The target is an N-acetyltransferase from Actinomycetota, or possibly one domain of that protein.

Target sequence: MLDERYRDSRPHDAVWPDAGWPPPGGPWRGTWVELTPAVAADSAELFAATDHDEVWRHTFGRPVDADGWVAVVNAAPAAGRHPWTVRLRRPYAGLSPGTVVGTSSYLEISVHDARLEIGATAYAPAVWGGPVNPETKLLLLTVAFEELRMGRVQLKTDVRNVRSLRAIERLGATPEGVLRRYQRRSDGTVRDTALFSVVAEDWPRVRSGLRRRLAAFG

The binding site combines an alanine-rich helix, neighbouring loops and a short stretch of strand, with several aromatic and arginine side chains among them. The binder is a nanobody (VHH), numbered sequentially along its chain rather than by an antibody scheme.

Starting sequence: QLQLQESGPGLVKPSETLSLTCTVSGGSVDHGLLLNSWIRQPPGKGLEWIGHIDYSRRTYYNPSLKNRVTISVDTSKNQFSLKLSSVTAADTAVYYCARMSKEFFAIVSRGQGTLVTVSS

Folding the sequences together gives this model.
């Protein structure tokens, strides 16, 4: 059992080149959403989309107002983060095309190690369970693997966040384990964090699965 | 209840160092989910993030200011501080201390703000 956990599955692997950076600025367009780099001018709409108790139930850091979102976009580059504003391109759930429905980010970026994380994700509850998250992930992963040439994209969530766990599993990401007692929650309890990845070799399979899911929304 | 209060001189001469202190009450300056942060608003302009320091004392500074900024923590006084060197009139602003979340870099609490004027 211990030997199987640590078996080298790639003893003859080739040199992996440094990833590209920065990503193209967009807009990146799918059928349902478009992504643009988040800017301070988006702050009021990001606040309106995300100002719901259920958005923040498992996530510390709810902005107190639109100015809190200005801080997000202004601080992100220095912290090695790249937030995206997510807008609808088609009517959905009573919302018009052009409506900001949330945000997701590249973070934990290493050009040299050719890896990043997708996280800091928040969507309006009205669009949960629909095409917004799958297509946002499709766009972000496509750029990460196909434009930036990343070898690894990771995702993390609180083990208590069942919605996020299910979404990451449905993506086809590989579970890598649980980071035990990894960080505090807002209530002072200590969070176990589920860790997942998509590696470059997985991407064709994950891409096909996302495309099939999106076709079902019609 | 967590409160943040800025203190320091409201008038600073050009080329000198602007120095401000934020006193944290109703909570610890050391919090693993929060970033001790400085933000400013120049007259007639939007908010500008200056920088922050995390609980392990790593600092992150706005690249446009980074050569002039020092942020530090004094745990014994439950305070964190800003020093901005070589100030000019462009550094005149309302300065806020704030606690930001690590996950979203969003403001979860802030002080009332203090005007600092850079003038001869």
């Amino acid at each position: 059992m211990l030997d199987e956990r640590y078996r080298d599955s790639r003893p003859h692997d080739a040199v992996w080149p440094d990833a590209g950076w920065p990503p193209p600025g967009g807009p990146w367009r799918g059928t349902w959403v478009e992504l643009t780099p988040a800017v301070a001018a988006d702050s009021a709409e990001l606040f309106a989309a995300t100002d719901h108790d259920e958005v923040w139930r498992h996530t510390f850091g709810r902005p107190v107002d639109a100015d809190g979102w200005v801080a997000v976009v202004n601080a992100a580059p220095a912290a090695g983060r790249h937030p995206w504003t997510v807008r609808l391109r088609r009517p959905y759930a009573g919302l018009s095309p052009g409506t900001v429905v949330g945000t997701s980010s590249y973070l934990e970026i290493s050009v040299h190690d050719a890896r990043l994380e997708i996280g800091a994700t928040a969507y309006a509850p009205a669009v949960w369970g629909g095409p917004v998250n799958p297509e946002t992930k499709l766009l972000l992963l496509t750029v990460a693997f196909e434009e930036l040439r990343m070898g690894r994209v990771q995702l993390k969530t609180d083990v208590r966040n069942v919605r996020s766990l299910r979404a990451i599993e449905r993506l086809g990401a590989t579970p890598e384990g649980v980071l035990r007692r990894y960080q505090r929650r807002s209530d002072g309890t200590v969070r176990d964090t589920a860790l997942f990845s998509v590696v470059a070799e997985d991407w064709p399979r994950v891409r096909s699965g996302l495309r099939r899911r999106l076709a079902a929304f019609g | 209840q967590l409160q943040l209060q800025e203190s320091g001189p409201g008038l600073v001469k050009p080329s000198e160092t602007l120095s401000l202190t934020c006193t944290v009450s109703g909570g610890s300056v050391d919090h693993g989910l929060l970033l001790n942060s400085w933000i400013r608003q120049p007259p007639g302009k939007g908010l500008e993030w200056i920088g922050h320091i995390d609980y392990s004392r790593r600092t992150y500074y706005n690249p446009s200011l980074k050569n002039r900024v020092t942020i530090s923590v004094d745990t014994s006084k439950n305070q964190f501080s800003l020093k901005l060197s070589s100030v000019t009139a462009a550094d005149t602003a309302v300065y806020y201390c704030a606690r930001m979340s690590k996950e979203f870099f969003a403001i979860v609490s802030r002080g009332q703000g203090t005007l600092v004027t850079v003038s001869s």

All structures and outcomes here come from computational prediction, with no laboratory measurement behind them. Each mutant is made from, and compared with, the best design up to that point, called the working design.

## F104M

Can methionine stand in for Phe104 in the binder's CDR3? The mutant ranks far worse. Phe104 nestles among target residues Trp56, Thr59, Trp69, Ala120, Thr121 and Ala122, whereas the methionine version cannot be placed reliably on the target. This partly aromatic pocket probably suits a flat, rigid ring better than a flexible chain.

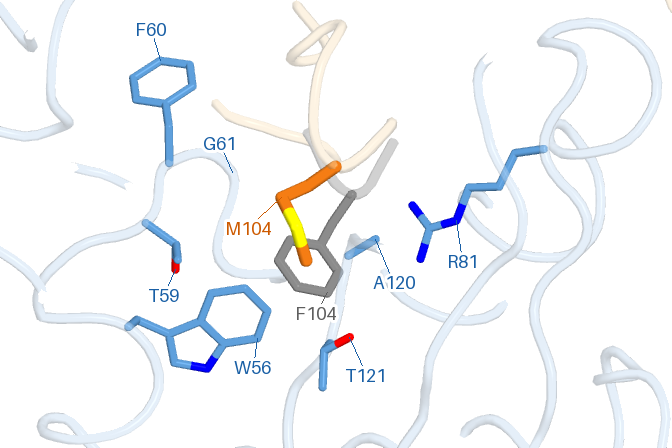
F104M, with the old side chain in gray, the new one in orange and target residues, including Trp56, Thr59 and Ala120, in blue. Each close-up shows one of several predicted models, with close polar atoms joined by dashes; the text follows the consensus of the predictions, so the two can differ.

## E103F

What happens when its CDR3 neighbour Glu103 becomes phenylalanine? The replacement is predicted to impair binding severely. Glu103 makes a hydrogen bond through its backbone to the target's Arg81, and the mutant has no dependable binding pose. Phenylalanine has the same backbone, so that bond alone does not explain the loss.

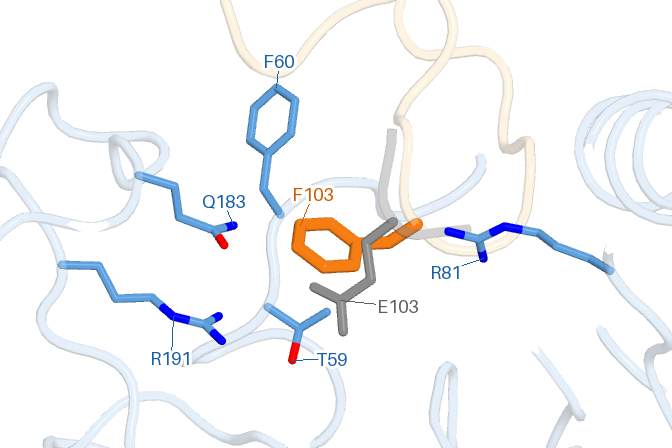
E103F laid onto the earlier design's pose, near target residues Thr59, Phe60 and Arg81.

## E103I

How does isoleucine, a smaller hydrophobic residue, fare at position 103? It also ranks far worse. The arrangement linking Glu103 to the target's Arg81 again gives way to an uncertain pose. Both replacements remove a negative charge, which may matter beside an arginine.

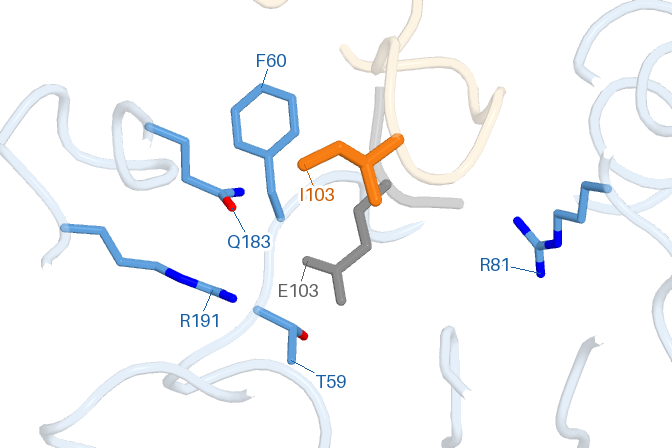
E103I, with target residues Thr59, Phe60 and Arg81.

## L34K

What does lysine do in place of Leu34 in CDR1? It is predicted to be strongly deleterious. Leu34 rests against the target's Phe60, while the mutant finds no convincing placement. Exchanging a compact, greasy side chain for a long, charged one plausibly spoils that hydrophobic contact.

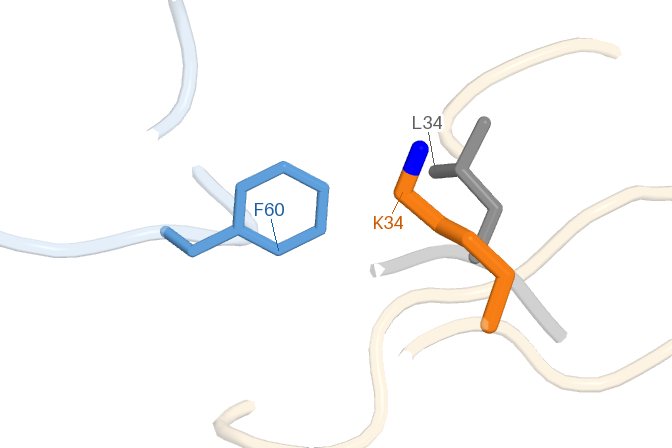
L34K beside the target's Phe60.

## Y60L

How does the binder respond when its Tyr60, in CDR2, becomes leucine? The modelled interface improves, and Y60L enters the working design. Tyrosine only grazes the target's Ala78 and Ala79, but leucine packs against both. Their methyl groups offer a small nonpolar patch, which leucine seems to fit more closely than the long, hydroxyl-tipped tyrosine.

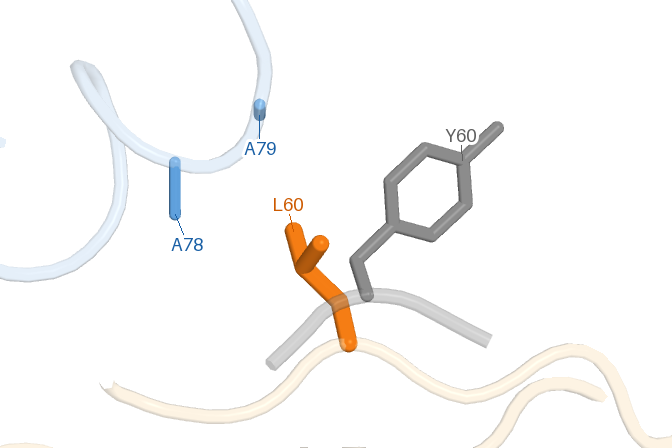
Y60L, with target residues Ala78 and Ala79.

## E103A

What if Glu103 in CDR3 is trimmed to alanine? This mutant ranks far below the new working design. Its pose is too uncertain to tell whether the backbone bond to the target's Arg81 survives. Since alanine is small, excess bulk is unlikely to be the common problem at this position.

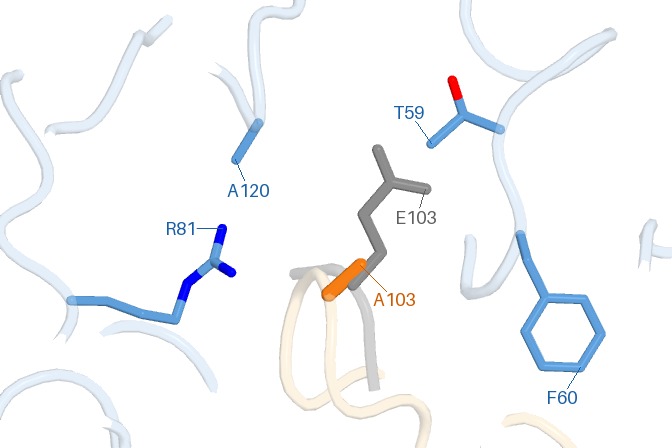
E103A among target residues Thr59, Phe60, Arg81 and Ala120.

## E103F with Leu60

Does phenylalanine at 103 behave differently now that the binder carries Leu60? Once more, it is predicted to impair binding greatly. Glu103 holds its backbone bond to the target's Arg81, while the mutant has no trustworthy pose. The gain in CDR2 apparently cannot offset this change in CDR3.

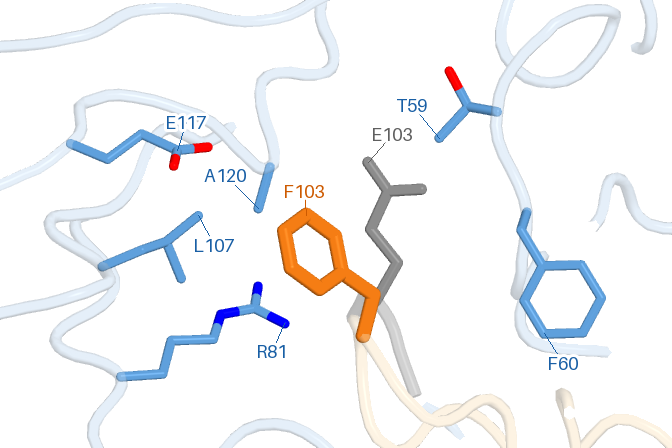
E103F, with target residues including Phe60, Arg81, Leu107 and Glu117.

## F104L

Can leucine take over from Phe104 in CDR3? The modelled interface deteriorates sharply. Phenylalanine fills the pocket around the target's Trp56 and Trp69, but no reliable complex emerges with leucine. Taken with the methionine result, this suggests that the pocket needs the ring's size and shape as well as its hydrophobicity.

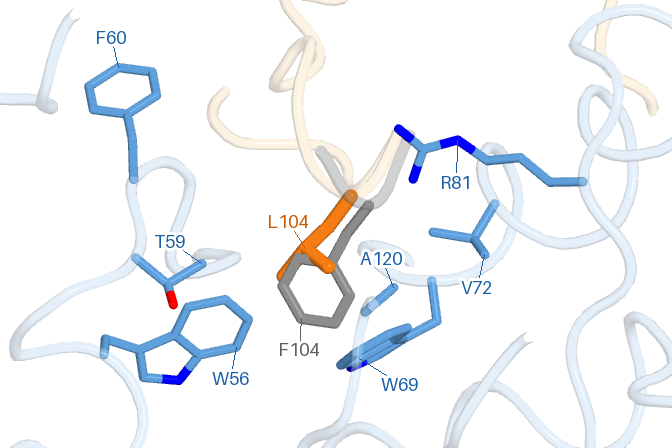
F104L, with target residues including Trp56, Thr59, Trp69 and Ala120.

## L33V

What comes of shortening Leu33 in CDR1 to valine? The mutant ranks worse. In the working design, Leu33 lies against the target's Phe60, Arg185 and Ser186. Valine keeps Phe60 but trades the other two for Arg184, so leucine's shape appears to be the better match for this surface.

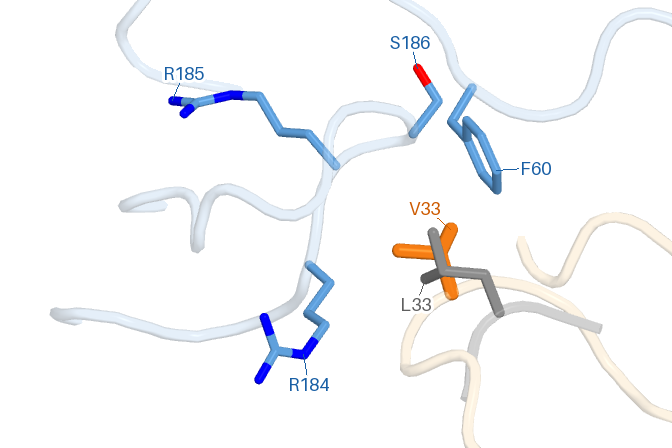
L33V beside target residues Phe60, Arg184, Arg185 and Ser186.

## F105I

How does isoleucine compare with Phe105 in CDR3? The replacement is predicted to be deleterious. Both residues form a backbone-to-backbone hydrogen bond with the target's Val72 and touch Ala79 and Arg81, but isoleucine loses Ala75. Its branch close to the backbone may make it awkward to lay along the target helix.

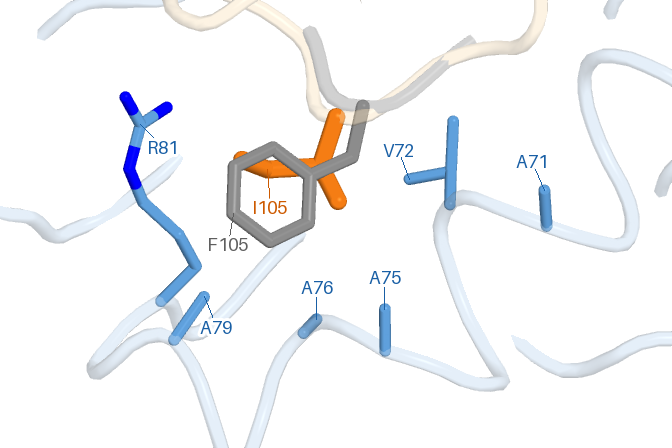
F105I, with target residues including Val72, Ala75, Ala79 and Arg81.

## E103D

Can aspartate, with the same charge and one fewer carbon, replace Glu103? It ranks worse, though the drop is smaller than with the hydrophobic replacements. The backbone bond to the target's Arg81 persists, so the contacts do not explain the decline. One possibility is that negative charge helps here and glutamate's length positions it better.

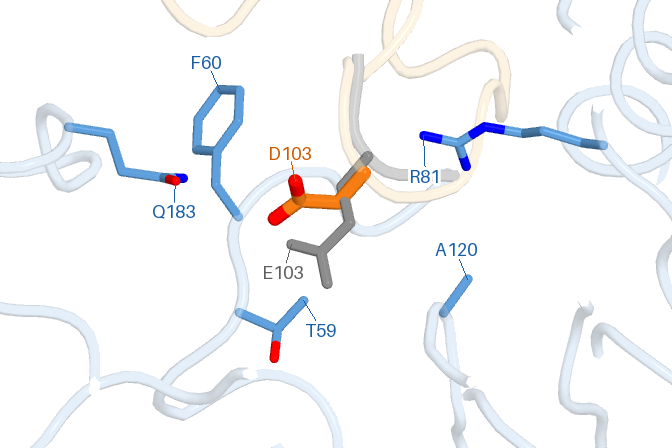
E103D near target residues Thr59, Phe60 and Arg81.

## L33W

What happens if Leu33 in CDR1 grows into tryptophan? The modelled interface deteriorates markedly. Tryptophan keeps the target's Phe60, swaps Arg185 and Ser186 for Gln183 and Arg184, and hydrogen-bonds to the Arg184 backbone. Elsewhere, the binder's framework Arg110 loses its salt bridge to the target's Asp65. Accommodating the large ring may shift the binder, at a cost the new bond cannot repay.

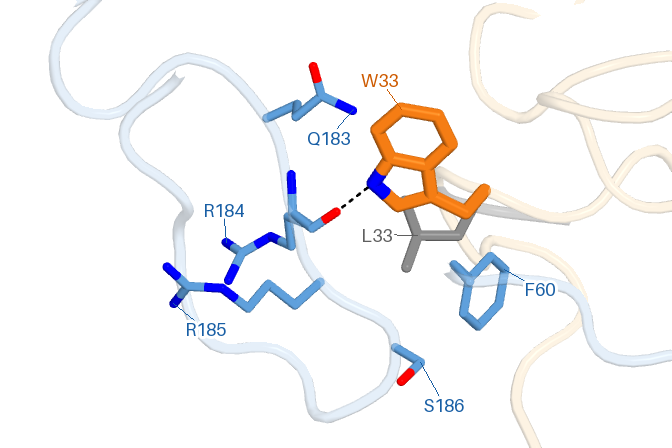
L33W, with the target's Phe60 and the stretch from Gln183 to Ser186.

## E103S

Would a small polar serine serve in place of Glu103? It is predicted to be highly deleterious. The backbone bond to the target's Arg81 remains, but the binder's Ile107 loses its backbone hydrogen bond with the target's Gly68. The side chain at 103 may therefore influence how the rest of CDR3 sits.

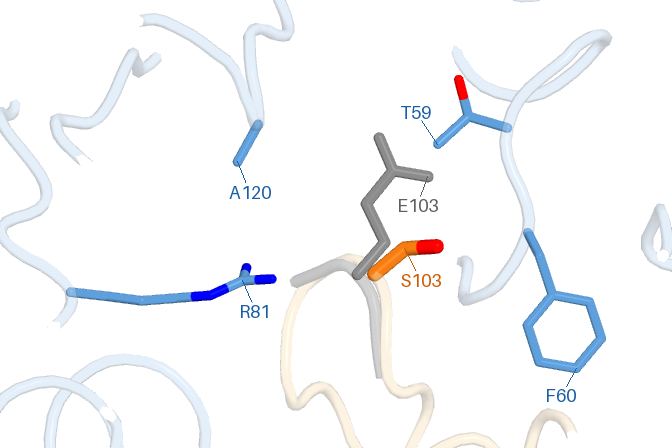
E103S among target residues Thr59, Phe60, Arg81 and Ala120.

## V108L

What is the effect of lengthening Val108 in CDR3 to leucine? The mutant ranks far worse. Valine touches only Gly61 on the target, while leucine also reaches Phe60 and Arg62. However, the binder's Phe104 loses contact with the target's Thr121, and the salt bridge from binder Arg110 to target Asp65 disappears. The extra bulk may act as a wedge against this target loop.

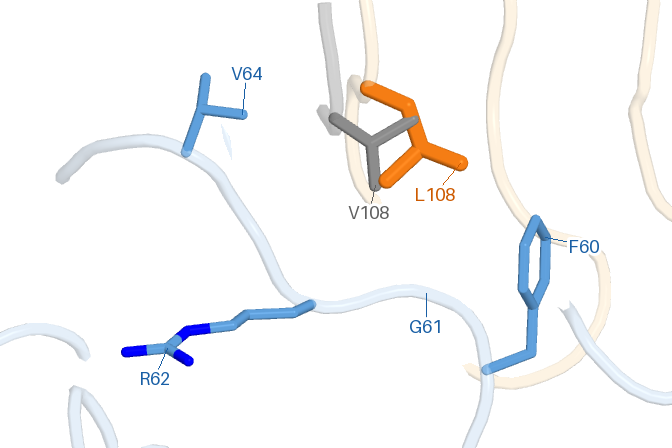
V108L beside target residues Phe60, Gly61, Arg62 and Val64.

## F105L

How does leucine fare in place of Phe105 in CDR3? It is predicted to improve binding substantially, and F105L joins Y60L in the working design. Leucine keeps the target's Ala75 and Arg81 and adds packing against Val72 and Ala76, giving up Ala79 and the backbone bond with Val72. Because it branches farther out than isoleucine and is smaller than phenylalanine, it may settle against the helix more snugly than either.

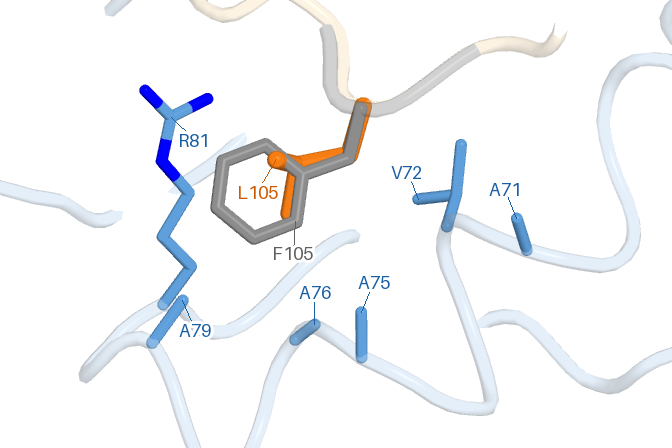
F105L, with target residues including Val72, Ala75, Ala76 and Arg81.

## E103D with Leu105

Does having Leu105 nearby change how the binder takes aspartate at 103? This time the mutant ranks far worse. The backbone bond to the target's Arg81 survives, but the binder's Met100 and Leu105 lose their packing against the target's Ala71 and Val72, respectively. As with serine, the effect seems to spread along CDR3.

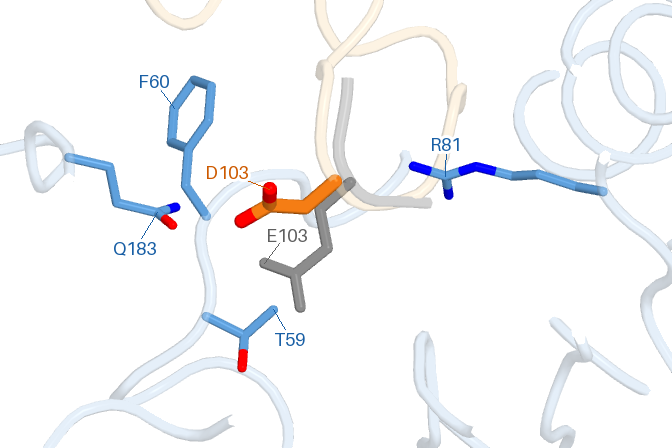
E103D, with target residues Thr59, Phe60, Arg81 and Gln183.

## L60I

What if Leu60 in CDR2 becomes its isomer, isoleucine? The replacement is predicted to impair binding, so leucine stays. Both side chains sit against the target's Ala78 and Ala79, leaving no change in contacts to account for the result. The position of the branch may subtly alter the fit.

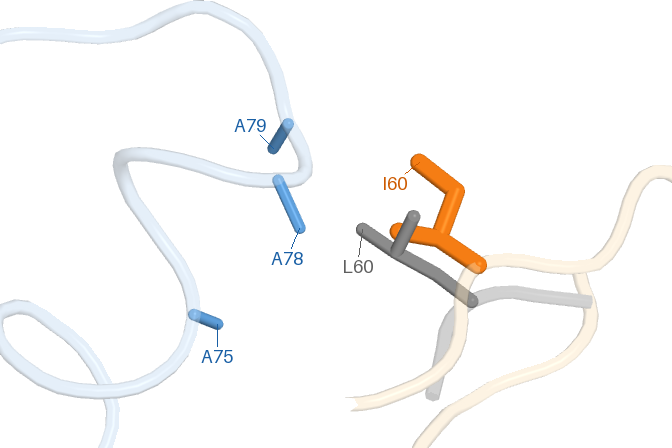
L60I beside target residues Ala75, Ala78 and Ala79.

## What the predictions favor

The best design overall carries Y60L and F105L. It ranks far better than the starting nanobody, and its interface is predicted with confidence.

Final sequence: QLQLQESGPGLVKPSETLSLTCTVSGGSVDHGLLLNSWIRQPPGKGLEWIGHIDYSRRTLYNPSLKNRVTISVDTSKNQFSLKLSSVTAADTAVYYCARMSKEFLAIVSRGQGTLVTVSS

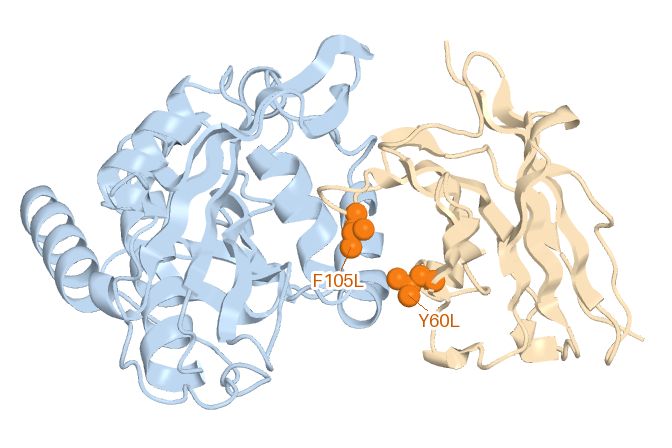
The whole final complex, with the target in pale blue, the binder in pale orange and the Y60L and F105L side chains as orange spheres.

CDR3 carries most of the modelled interface. The predictions favor phenylalanine at binder position 104, in the pocket lined by the target's Trp56 and Trp69, and glutamate at 103, beside the target's Arg81. Along the target's alanine-rich helix, they prefer leucine at binder positions 60 and 105 over both the original aromatic residues and isoleucine.

Around this core, the binder's Leu33 and Leu34 cover the target's Phe60, and its compact Val108 fits against the target's Gly61. The binder's Ile107 adds backbone hydrogen bonds to the target's Val64 and Gly68, while its Arg110 pairs with the target's Asp65.

On the binder, the predictions argue against replacing Glu103, even with aspartate, and against an aliphatic residue at 104, lysine at 34, valine or tryptophan at 33, and leucine at 108. Extra local contacts deserve caution when they come at the expense of packing or a salt bridge elsewhere in the interface.